# A nanobody against a Panacea domain-containing protein

Target, a Panacea domain-containing protein from Faecalibacterium: MDSASGRLSAALLLLYYIQGNYAAIYDKPLFDAPCEAWVHGPVYRNVYNLFRDFKYNPIDDARFMPLKESALPLTPEAKEVVDRVLDTFGMYSGKVLESITHKEAPWLDARKGFLPDETSHAEISLDAMKEYFKKVDEKYNIRTEDGLRKYIKNMI

Starting nanobody, numbered sequentially like the target: QVQLVESGGGSVQAGGSLRLSCAASGNTYSIAILGWFRQAPGKEREGVAALDRQTDKTYYADSVKGRFTVSLDNAKNTVYLQMNSLKPEDTALYYCAAARDPFLDDLFDPEEYDYWGQGTQVTVSA

Backbone model:
């Protein structure tokens, strides 16, 4: 069922690709959060929890007002990476994006030692993401929309 | 596959307590979300509580918040629903359910769950 695993999953996986692309290009993270290798792909647990808490714990809307008001605008460099990833990966469902991550070293290496459907909190390090996406950049030129589009088309 | 077996249902007076158990067997390491649902006669099945195994967070329908608690014993592969301050409107057939996909759009949508128990009856008299 496409919608059941699509919206939240797609959002989390797009965030993963944004971070990976940004780190490969600028040699530093866009945001500072641990990424985990779940059965269904790379996940930022704190973002997953935020989506769930917002939907199911709306009683304290005031908890979210300070976060909303303190959000900083993206730098031009960050915005460029975000827009490129959204424009090239954003039309794909969470299931398609999940399938692609299962073919990439960062997720595969973090899953070593686990059964294919075994729950895990194993971390995908920023260094693993950087190393992989730098190689993608060397082959496809992820700094351009055309190059990044070629990469995902080859991975589908 | 996963099998789910509920137990602990019964009759109780309003204000009383019951604890339901759901024993999971089979490929239990693949379960991402555990849910409790209930169905009163003539009504649609509704979500009551959910437990996320990846994060250990719990979620409750508004009608049961503060009265019901879901918990998991990983060693026994058993999820519990502690029901306190029971009301006649809590009378229903209670189901345990499990989903493999942690990215459910709606934790309380029965159609998003892969495996179901047979149900256990809870009856709360005035």
């Amino acid at each position: 069922m496409d919608s059941a695993s699509g919206r939240l999953s797609a959002a989390l996986l797009l965030l993963y690709y944004i971070q990976g692309n940004y780190a490969a290009i600028y040699d530093k993270p866009l945001f500072d959060a641990p990424c985990e290798a779940w059965v269904h792909g790379p996940v930022y647990r704190n973002v997953y929890n935020l989506f769930r808490d917002f939907k199911y714990n709306p009683i304290d809307d005031a908890r979210f007002m300070p976060l909303k008001e303190s959000a900083l605008p993206l730098t031009p460099e960050a915005k460029e990476v975000v827009d490129r990833v959204l424009d090239t990966f954003g039309m794909y469902s969470g299931k398609v994006l999940e399938s692609i991550t299962h073919k990439e070293a960062p997720w595969l290496d973090a899953r070593k030692g686990f059964l294919p459907d075994e729950t895990s909190h194993a971390e995908i390090s920023l260094d693993a993401m950087k190393e992989y996406f730098k190689k993608v950049d060397e082959k496809y030129n992820i700094r351009t929309e055309d190059g990044l589009r070629k990469y995902i088309k080859n991975m589908i | 596959q996963v099998q789910l077996v509920e137990s602990g249902g019964g009759s109780v007076q309003a204000g009383g307590s019951l604890r339901l158990s759901c024993a999971a067997s089979g490929n239990t390491y693949s379960i991402a979300i555990l849910g409790w649902f209930r169905q009163a006669p003539g009504k649609e099945r509704e979500g009551v509580a959910a437990l996320d195994r990846q994060t250990d967070k719990t979620y409750y329908a508004d009608s049961v918040k503060g009265r019901f608690t879901v918990s998991l014993d990983n060693a026994k592969n058993t999820v519990y629903l502690q029901m306190n301050s029971l009301k006649p409107e809590d009378t229903a057939l209670y189901y345990c359910a499990a989903a493999r996909d942690p990215f459910l759009d709606d934790l309380f949508d029965p159609e998003e769950y892969d495996y179901w128990g047979q149900g256990t009856q809870v009856t709360v008299s005035a």

All structures here are models, and every effect on binding is predicted from them rather than measured.

## D105W

Asp105, in the nanobody's CDR3, forms a salt bridge with target Arg7, touches Ala4 and hydrogen-bonds to Lys55 through the backbone. Its replacement by tryptophan is predicted to be neutral. The indole lies against target Ala4 and Leu8, so nonpolar contact may roughly offset the lost polar bonds. The starting design remains the current lead.

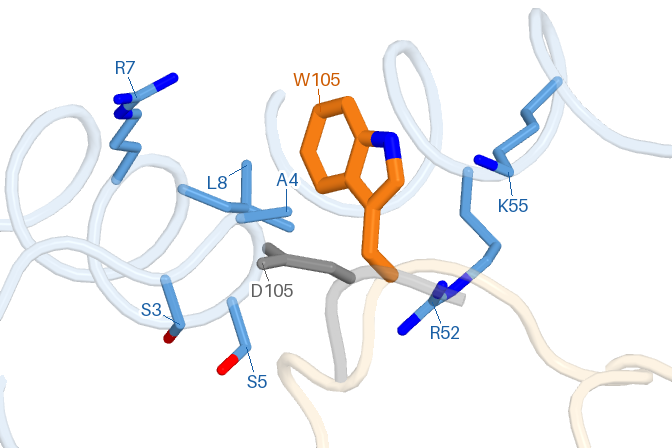
D105W beside target Ala4, Arg7, Leu8 and Lys55, with the old side chain gray, the new one orange and target residues blue. Here and below, any dashes link polar atoms that lie close in one sampled model; the text goes by what most predictions agree on, which may be fewer bonds.

## L34M and D101N

Leu34 in CDR1 has no steady contact with the target, and Asp101 in CDR3 only grazes target Ser5 and His40. Predicted binding is unchanged in the mutant. Met34 and Asn101 stay just as peripheral, which probably explains the tolerance, and neither is kept.

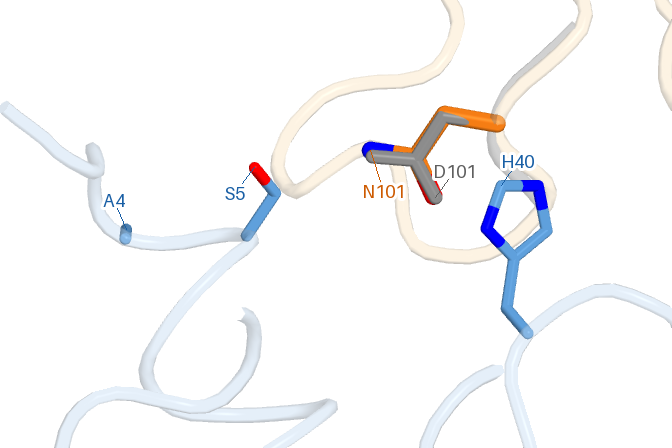
D101N near target Ala4, Ser5 and His40.

## K57R and D105W

Lys57 in CDR2 rests against target Asn49 and pairs with Asp53. Its replacement is combined with tryptophan in place of Asp105, the partner of target Arg7. Computed binding goes up, and this mutant becomes the current lead.

Arg57 keeps the lysine's partners, while Trp105 again covers target Ala4 and Leu8. Since D105W alone has no clear effect, the gain seems to need the arginine, by itself or with the tryptophan. A guanidinium group may pair better with the target's carboxylate.

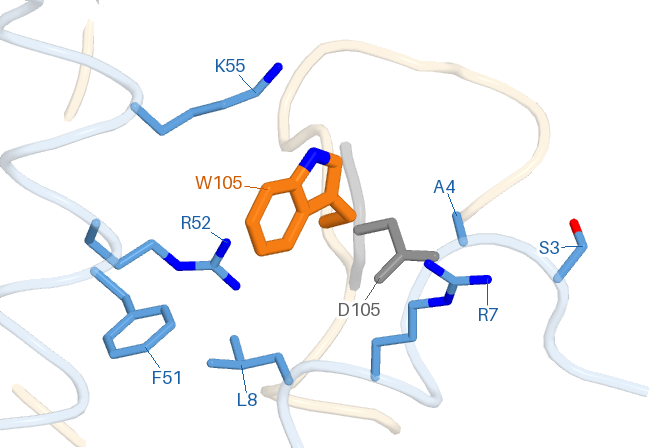
D105W with target Ala4, Arg7, Leu8, Phe51 and Lys55.

## Y59L and F103V

Tyr59 in CDR2 lies against target Arg52 and Tyr56. Phe103 in CDR3 occupies a largely hydrophobic pocket formed by target Leu8, Ser9, Leu12, Trp38, His40, Val43 and Tyr48. The pair is predicted to destabilize the complex and is dropped.

Leu59 loses target Arg52, and Val103 no longer reaches His40, Val43 or Tyr48. Both smaller side chains cover less of the target, so either could be responsible.

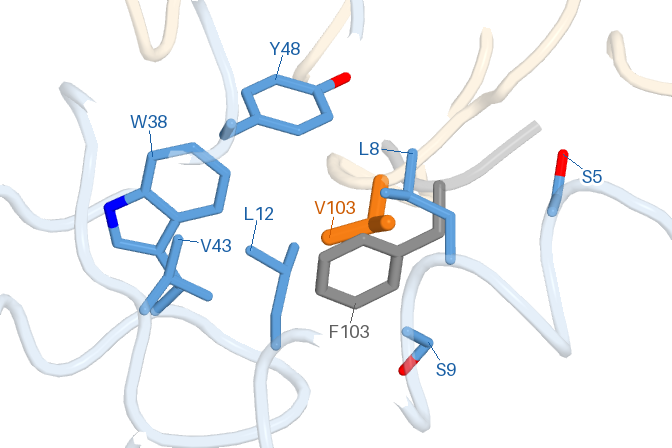
F103V among target Leu8, Leu12, Trp38, Val43 and Tyr48.

## R53F and F103M

The nanobody's Arg53, in CDR2, only brushes target Thr119, whereas Phe103 fills the hydrophobic pocket. The predicted effect of replacing both is negligible, and the current lead stands. Phe53 remains marginal, and Met103 reaches the whole pocket lining except His40. A long, flexible, nonpolar side chain can apparently stand in for the ring.

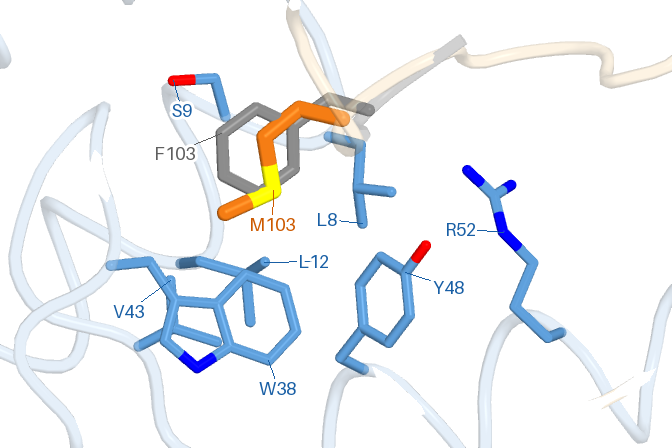
F103M among target Leu8, Leu12, Trp38, Val43 and Tyr48.

## T55W

Thr55 in CDR2 nestles against target Trp38 and Tyr48. With tryptophan here, computed binding goes down sharply, and the replacement is rejected. The indole touches target Arg45, Tyr48 and His121 but not Trp38, and the neighboring nanobody Gln54 loses its backbone hydrogen bond to Arg45. The ring is probably too bulky for the threonine's niche.

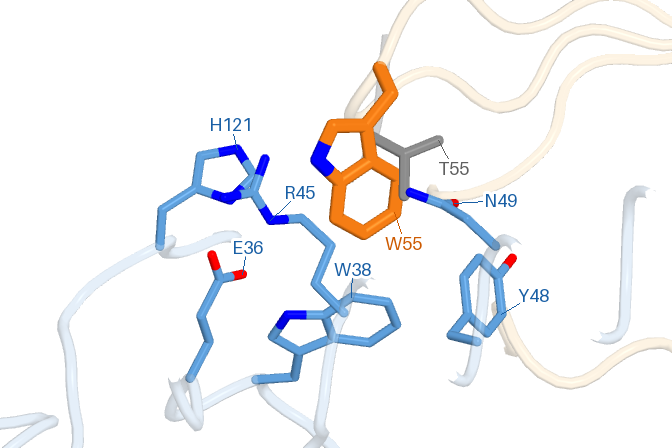
T55W with target Trp38, Arg45, Tyr48 and His121.

## I31R and T55S

Ile31 in CDR1 makes only glancing contact with target Thr119, while Thr55 sits against target Trp38 and Tyr48. This mutant is predicted to be strongly deleterious and is set aside.

Arg31 finds no steady partner, and Ser55 merely skims target Arg45 and Asn49. Threonine's methyl group may be needed to meet the aromatic rings, although the new charge in CDR1 could also be costly.

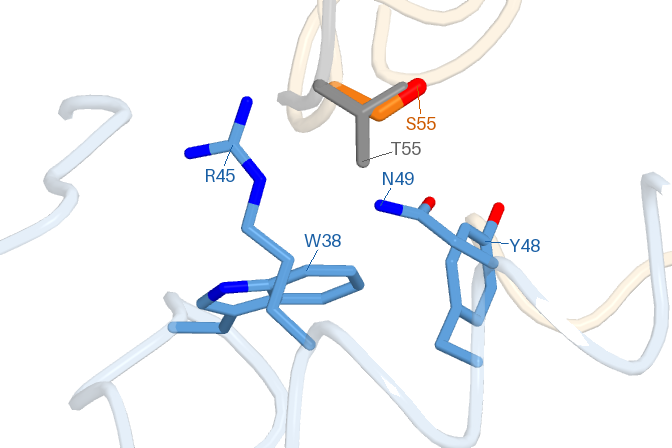
T55S with target Trp38, Arg45, Tyr48 and Asn49.

## N27S and Q54S

Asn27 in CDR1 hydrogen-bonds to target Asp117. Gln54 in CDR2 touches target Trp38, makes backbone hydrogen bonds with Arg45 and His121, and bonds to the main chain of Ser120. Predicted binding is reduced, so neither serine is kept.

Ser27 loses its partner, and Ser54 retains everything but the link to target Ser120. Shorter reach is a plausible cause at either position.

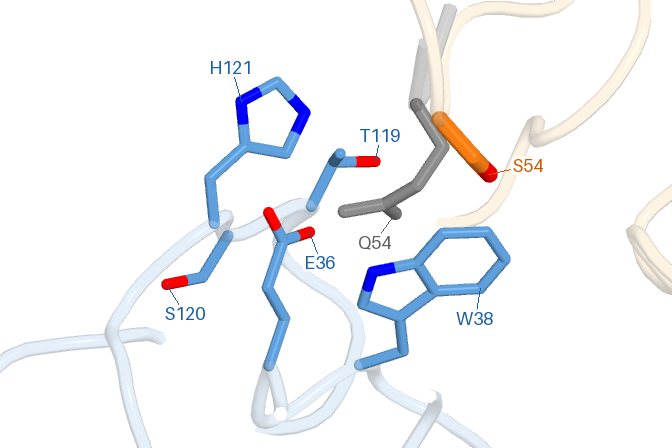
Q54S beside target Trp38, Thr119, Ser120 and His121.

## Y59K

The ring of nanobody Tyr59 leans on target Arg52 and Tyr56. Lysine in its place has a large negative predicted effect and is discarded. It makes no steady contact, and nanobody Leu107 also loses its hold on target Tyr56. The flat ring likely supports this whole patch, whereas a flexible cation is a poor neighbor for an arginine.

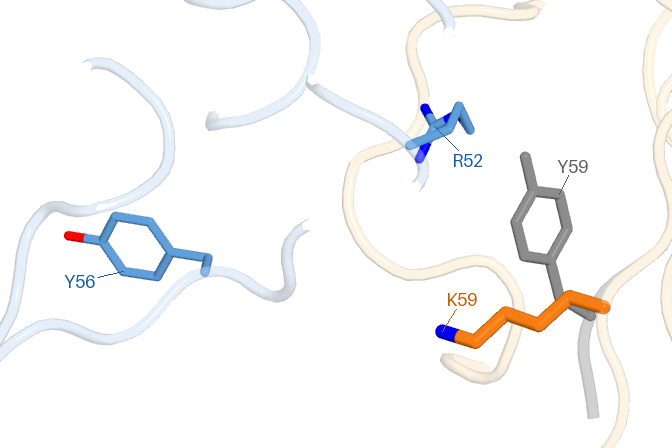
Y59K opposite target Arg52 and Tyr56.

## Q54M and R100K

Gln54 lies between target Trp38 and the loop bearing Ser120 and His121, and Arg100 in CDR3 makes a backbone hydrogen bond with target His40. Together the replacements are predicted to stabilize the complex, and both enter the current lead.

Met54 fits against target Trp38, Thr119 and His121, while Lys100 hardly meets His40. Nanobody Tyr29 also gains backbone hydrogen bonds with target Thr119. Nonpolar packing by methionine is an attractive explanation, but neither replacement is tested alone.

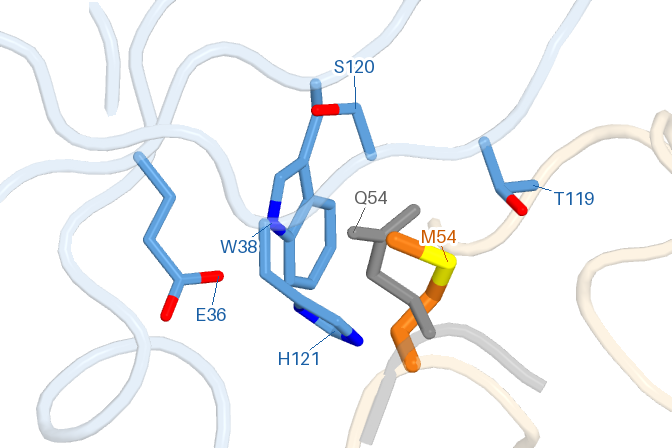
Q54M beside target Trp38, Thr119, Ser120 and His121.

## D106F

Asp106 in CDR3 touches target Lys55 and hydrogen-bonds to Tyr56. Phenylalanine is predicted to be deleterious here and is not adopted. It contacts target Ala4 and Lys55 but cannot make the hydrogen bond. A small acidic group probably suits the neighboring amine and hydroxyl better than a nonpolar ring.

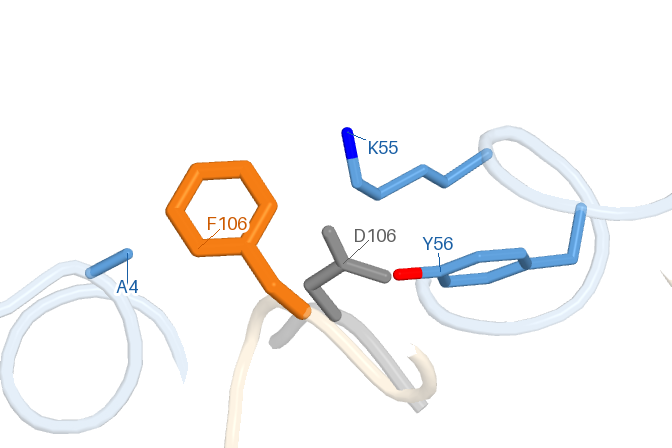
D106F near target Ala4, Lys55 and Tyr56.

## D106V and L107E

Asp106 engages target Lys55 and Tyr56. Next to it in CDR3, Leu107 rests on target Arg52 and Tyr56 and makes a backbone hydrogen bond with the latter. Computed binding falls steeply, leaving the current lead in place.

Val106 has no steady contact, and Glu107 keeps only a salt bridge to target Arg52. Nanobody Phe108 parts from target Tyr56 too. The new ion pair appears to be poor compensation for uncovering that ring.

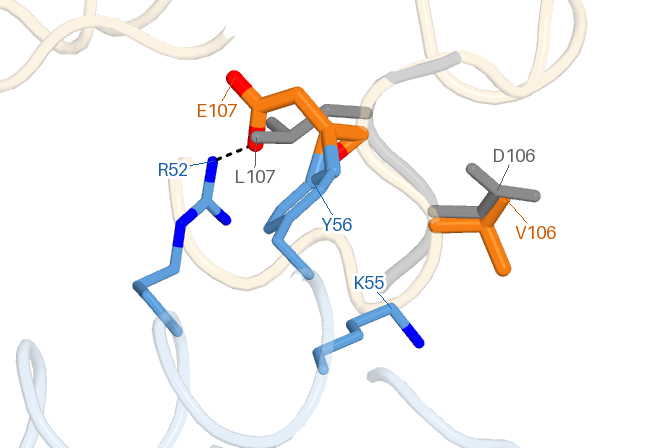
D106V and L107E with target Arg52, Lys55 and Tyr56.

## L104I

Leu104 in CDR3 meets the target only through a backbone hydrogen bond with Arg52. Predicted binding is improved with isoleucine, which joins the current lead.

The residue's own contact is the same, but nanobody Trp105 now also lies against target Ser5 and Phe51, and nanobody Asp52 gains a salt bridge to target Arg52. The β-branched side chain may act indirectly by adjusting the shape of the loop.

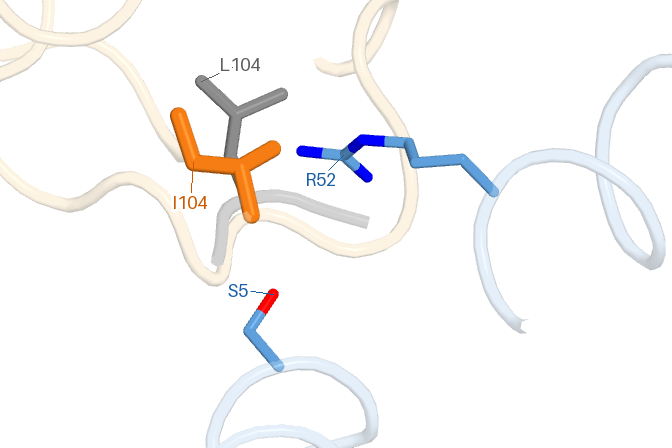
L104I near target Ser5 and Arg52.

## S30I and F103Y

Ser30 in CDR1 touches target Asp117, and Phe103 sits in the hydrophobic pocket, with a backbone hydrogen bond to target Ser5. The predicted effect is negative, and the mutant is dropped.

Ile30 still touches Asp117, but Tyr103 loses Ser5 and the pocket's Trp38, His40 and Val43. The pocket may have no good place for an added hydroxyl, though a cost from isoleucine cannot be excluded.

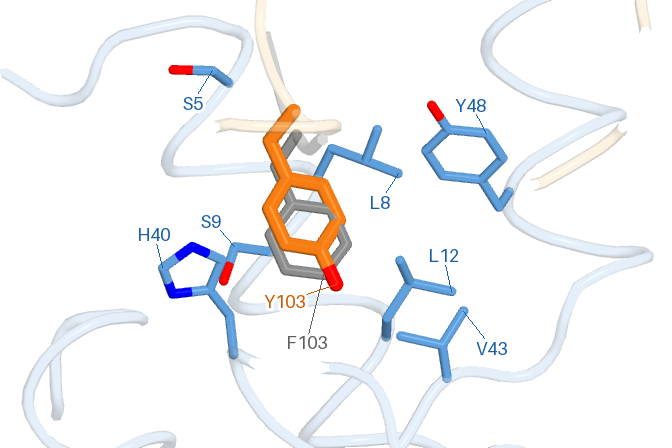
F103Y among target Leu8, Leu12, His40, Val43 and Tyr48.

## D52S

The nanobody's Asp52, in CDR2, touches and hydrogen-bonds to target Tyr48 and forms a salt bridge with target Arg52. Serine is predicted to destabilize the complex greatly and is rejected. It scarcely reaches Tyr48, and nanobody Pro102 also loses its packing against that ring. The carboxylate probably anchors both target side chains, which a short, neutral residue cannot do.

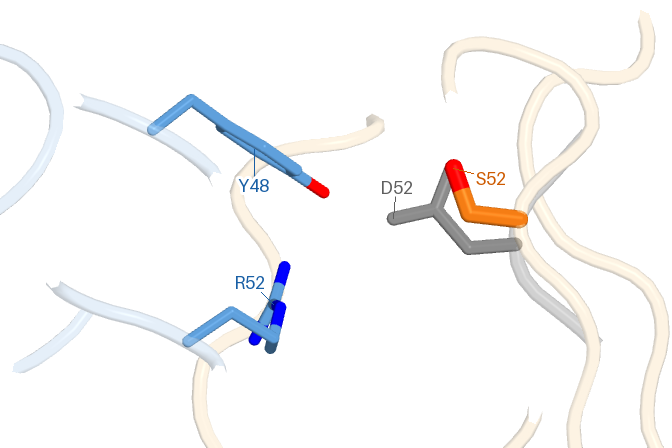
D52S facing target Tyr48 and Arg52.

## D106M and F108V

In the current lead, Asp106 has only faint contact with target Lys55 and Tyr56, while Phe108 in CDR3 lies against Tyr56. Predicted binding is much reduced, and neither replacement is retained.

Both new side chains touch target Pro58 instead, and contacts elsewhere disappear, including that of nanobody Pro102 with target Tyr48. Losing the aromatic partner of Tyr56, the aspartate, or both may unseat the loop.

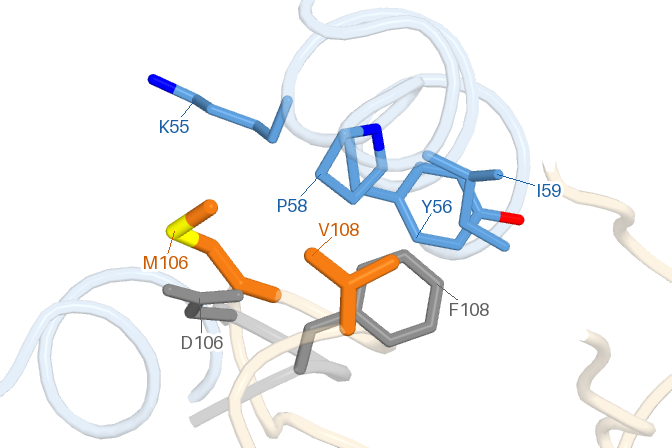
D106M and F108V with target Lys55, Tyr56, Pro58 and Ile59.

## Y29R

Tyr29 in CDR1 spreads across target Leu115, Asp117 and Glu118 and makes backbone hydrogen bonds with Thr119. With arginine, computed binding goes down, so the tyrosine stays. Arg29 touches only Glu118, and nanobody Met54 loses target His121. Although this target loop is acidic, it seems to favor a broad ring over a complementary charge.

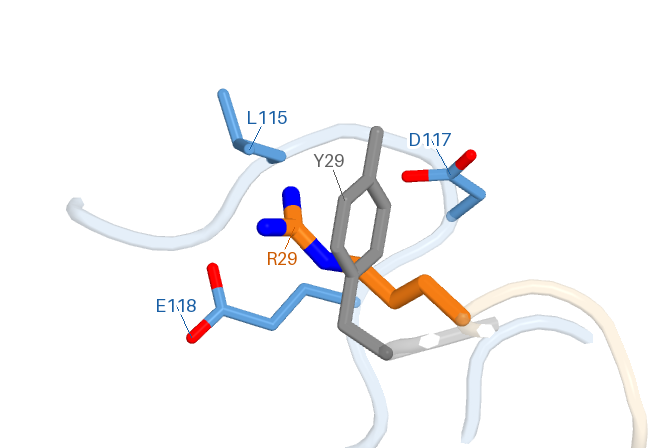
Y29R beside target Leu115, Asp117 and Glu118.

## What the target wants from a binder

The best design carries Q54M, K57R, R100K, L104I and D105W. Its modelled interface is confident, and its predicted binding is far better than that of the starting nanobody.

Final sequence: QVQLVESGGGSVQAGGSLRLSCAASGNTYSIAILGWFRQAPGKEREGVAALDRMTDRTYYADSVKGRFTVSLDNAKNTVYLQMNSLKPEDTALYYCAAAKDPFIWDLFDPEEYDYWGQGTQVTVSA

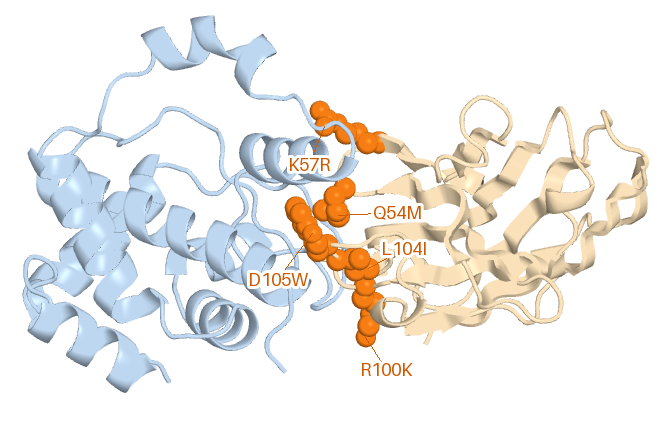
The final complex, with the target pale blue, the nanobody pale orange and side chains that differ from the start as orange spheres.

The predictions favor a large nonpolar side chain at nanobody position 103, in the pocket lined by target Leu12, Trp38, Val43 and Tyr48. Phenylalanine serves and methionine appears tolerated, whereas the mutants containing valine or tyrosine fare worse. On either side, isoleucine is preferred to leucine at 104, and Pro102, never varied, lies against the target's aromatic rings.

Around target Tyr48 and Arg52, the models favor the nanobody's acidic Asp52 and compact Thr55. Target Tyr56 is best met by the aromatic and aliphatic cluster of Tyr59, Leu107 and Phe108, with aspartate kept at 106. Tyr29 and a long, nonpolar Met54 cover the target loop from Leu115 to His121, and Arg57 pairs with target Asp53. Support for Met54 and Arg57, as for Lys100 and Trp105, comes only from paired replacements.

The predictions argue against bulk at nanobody position 55, nonpolar residues at 106 and removal of the carboxylate at 52. They also disfavor trading the packing side chains at 29, 59 or 107 for charged ones, even where an opposite charge lies close by on the target.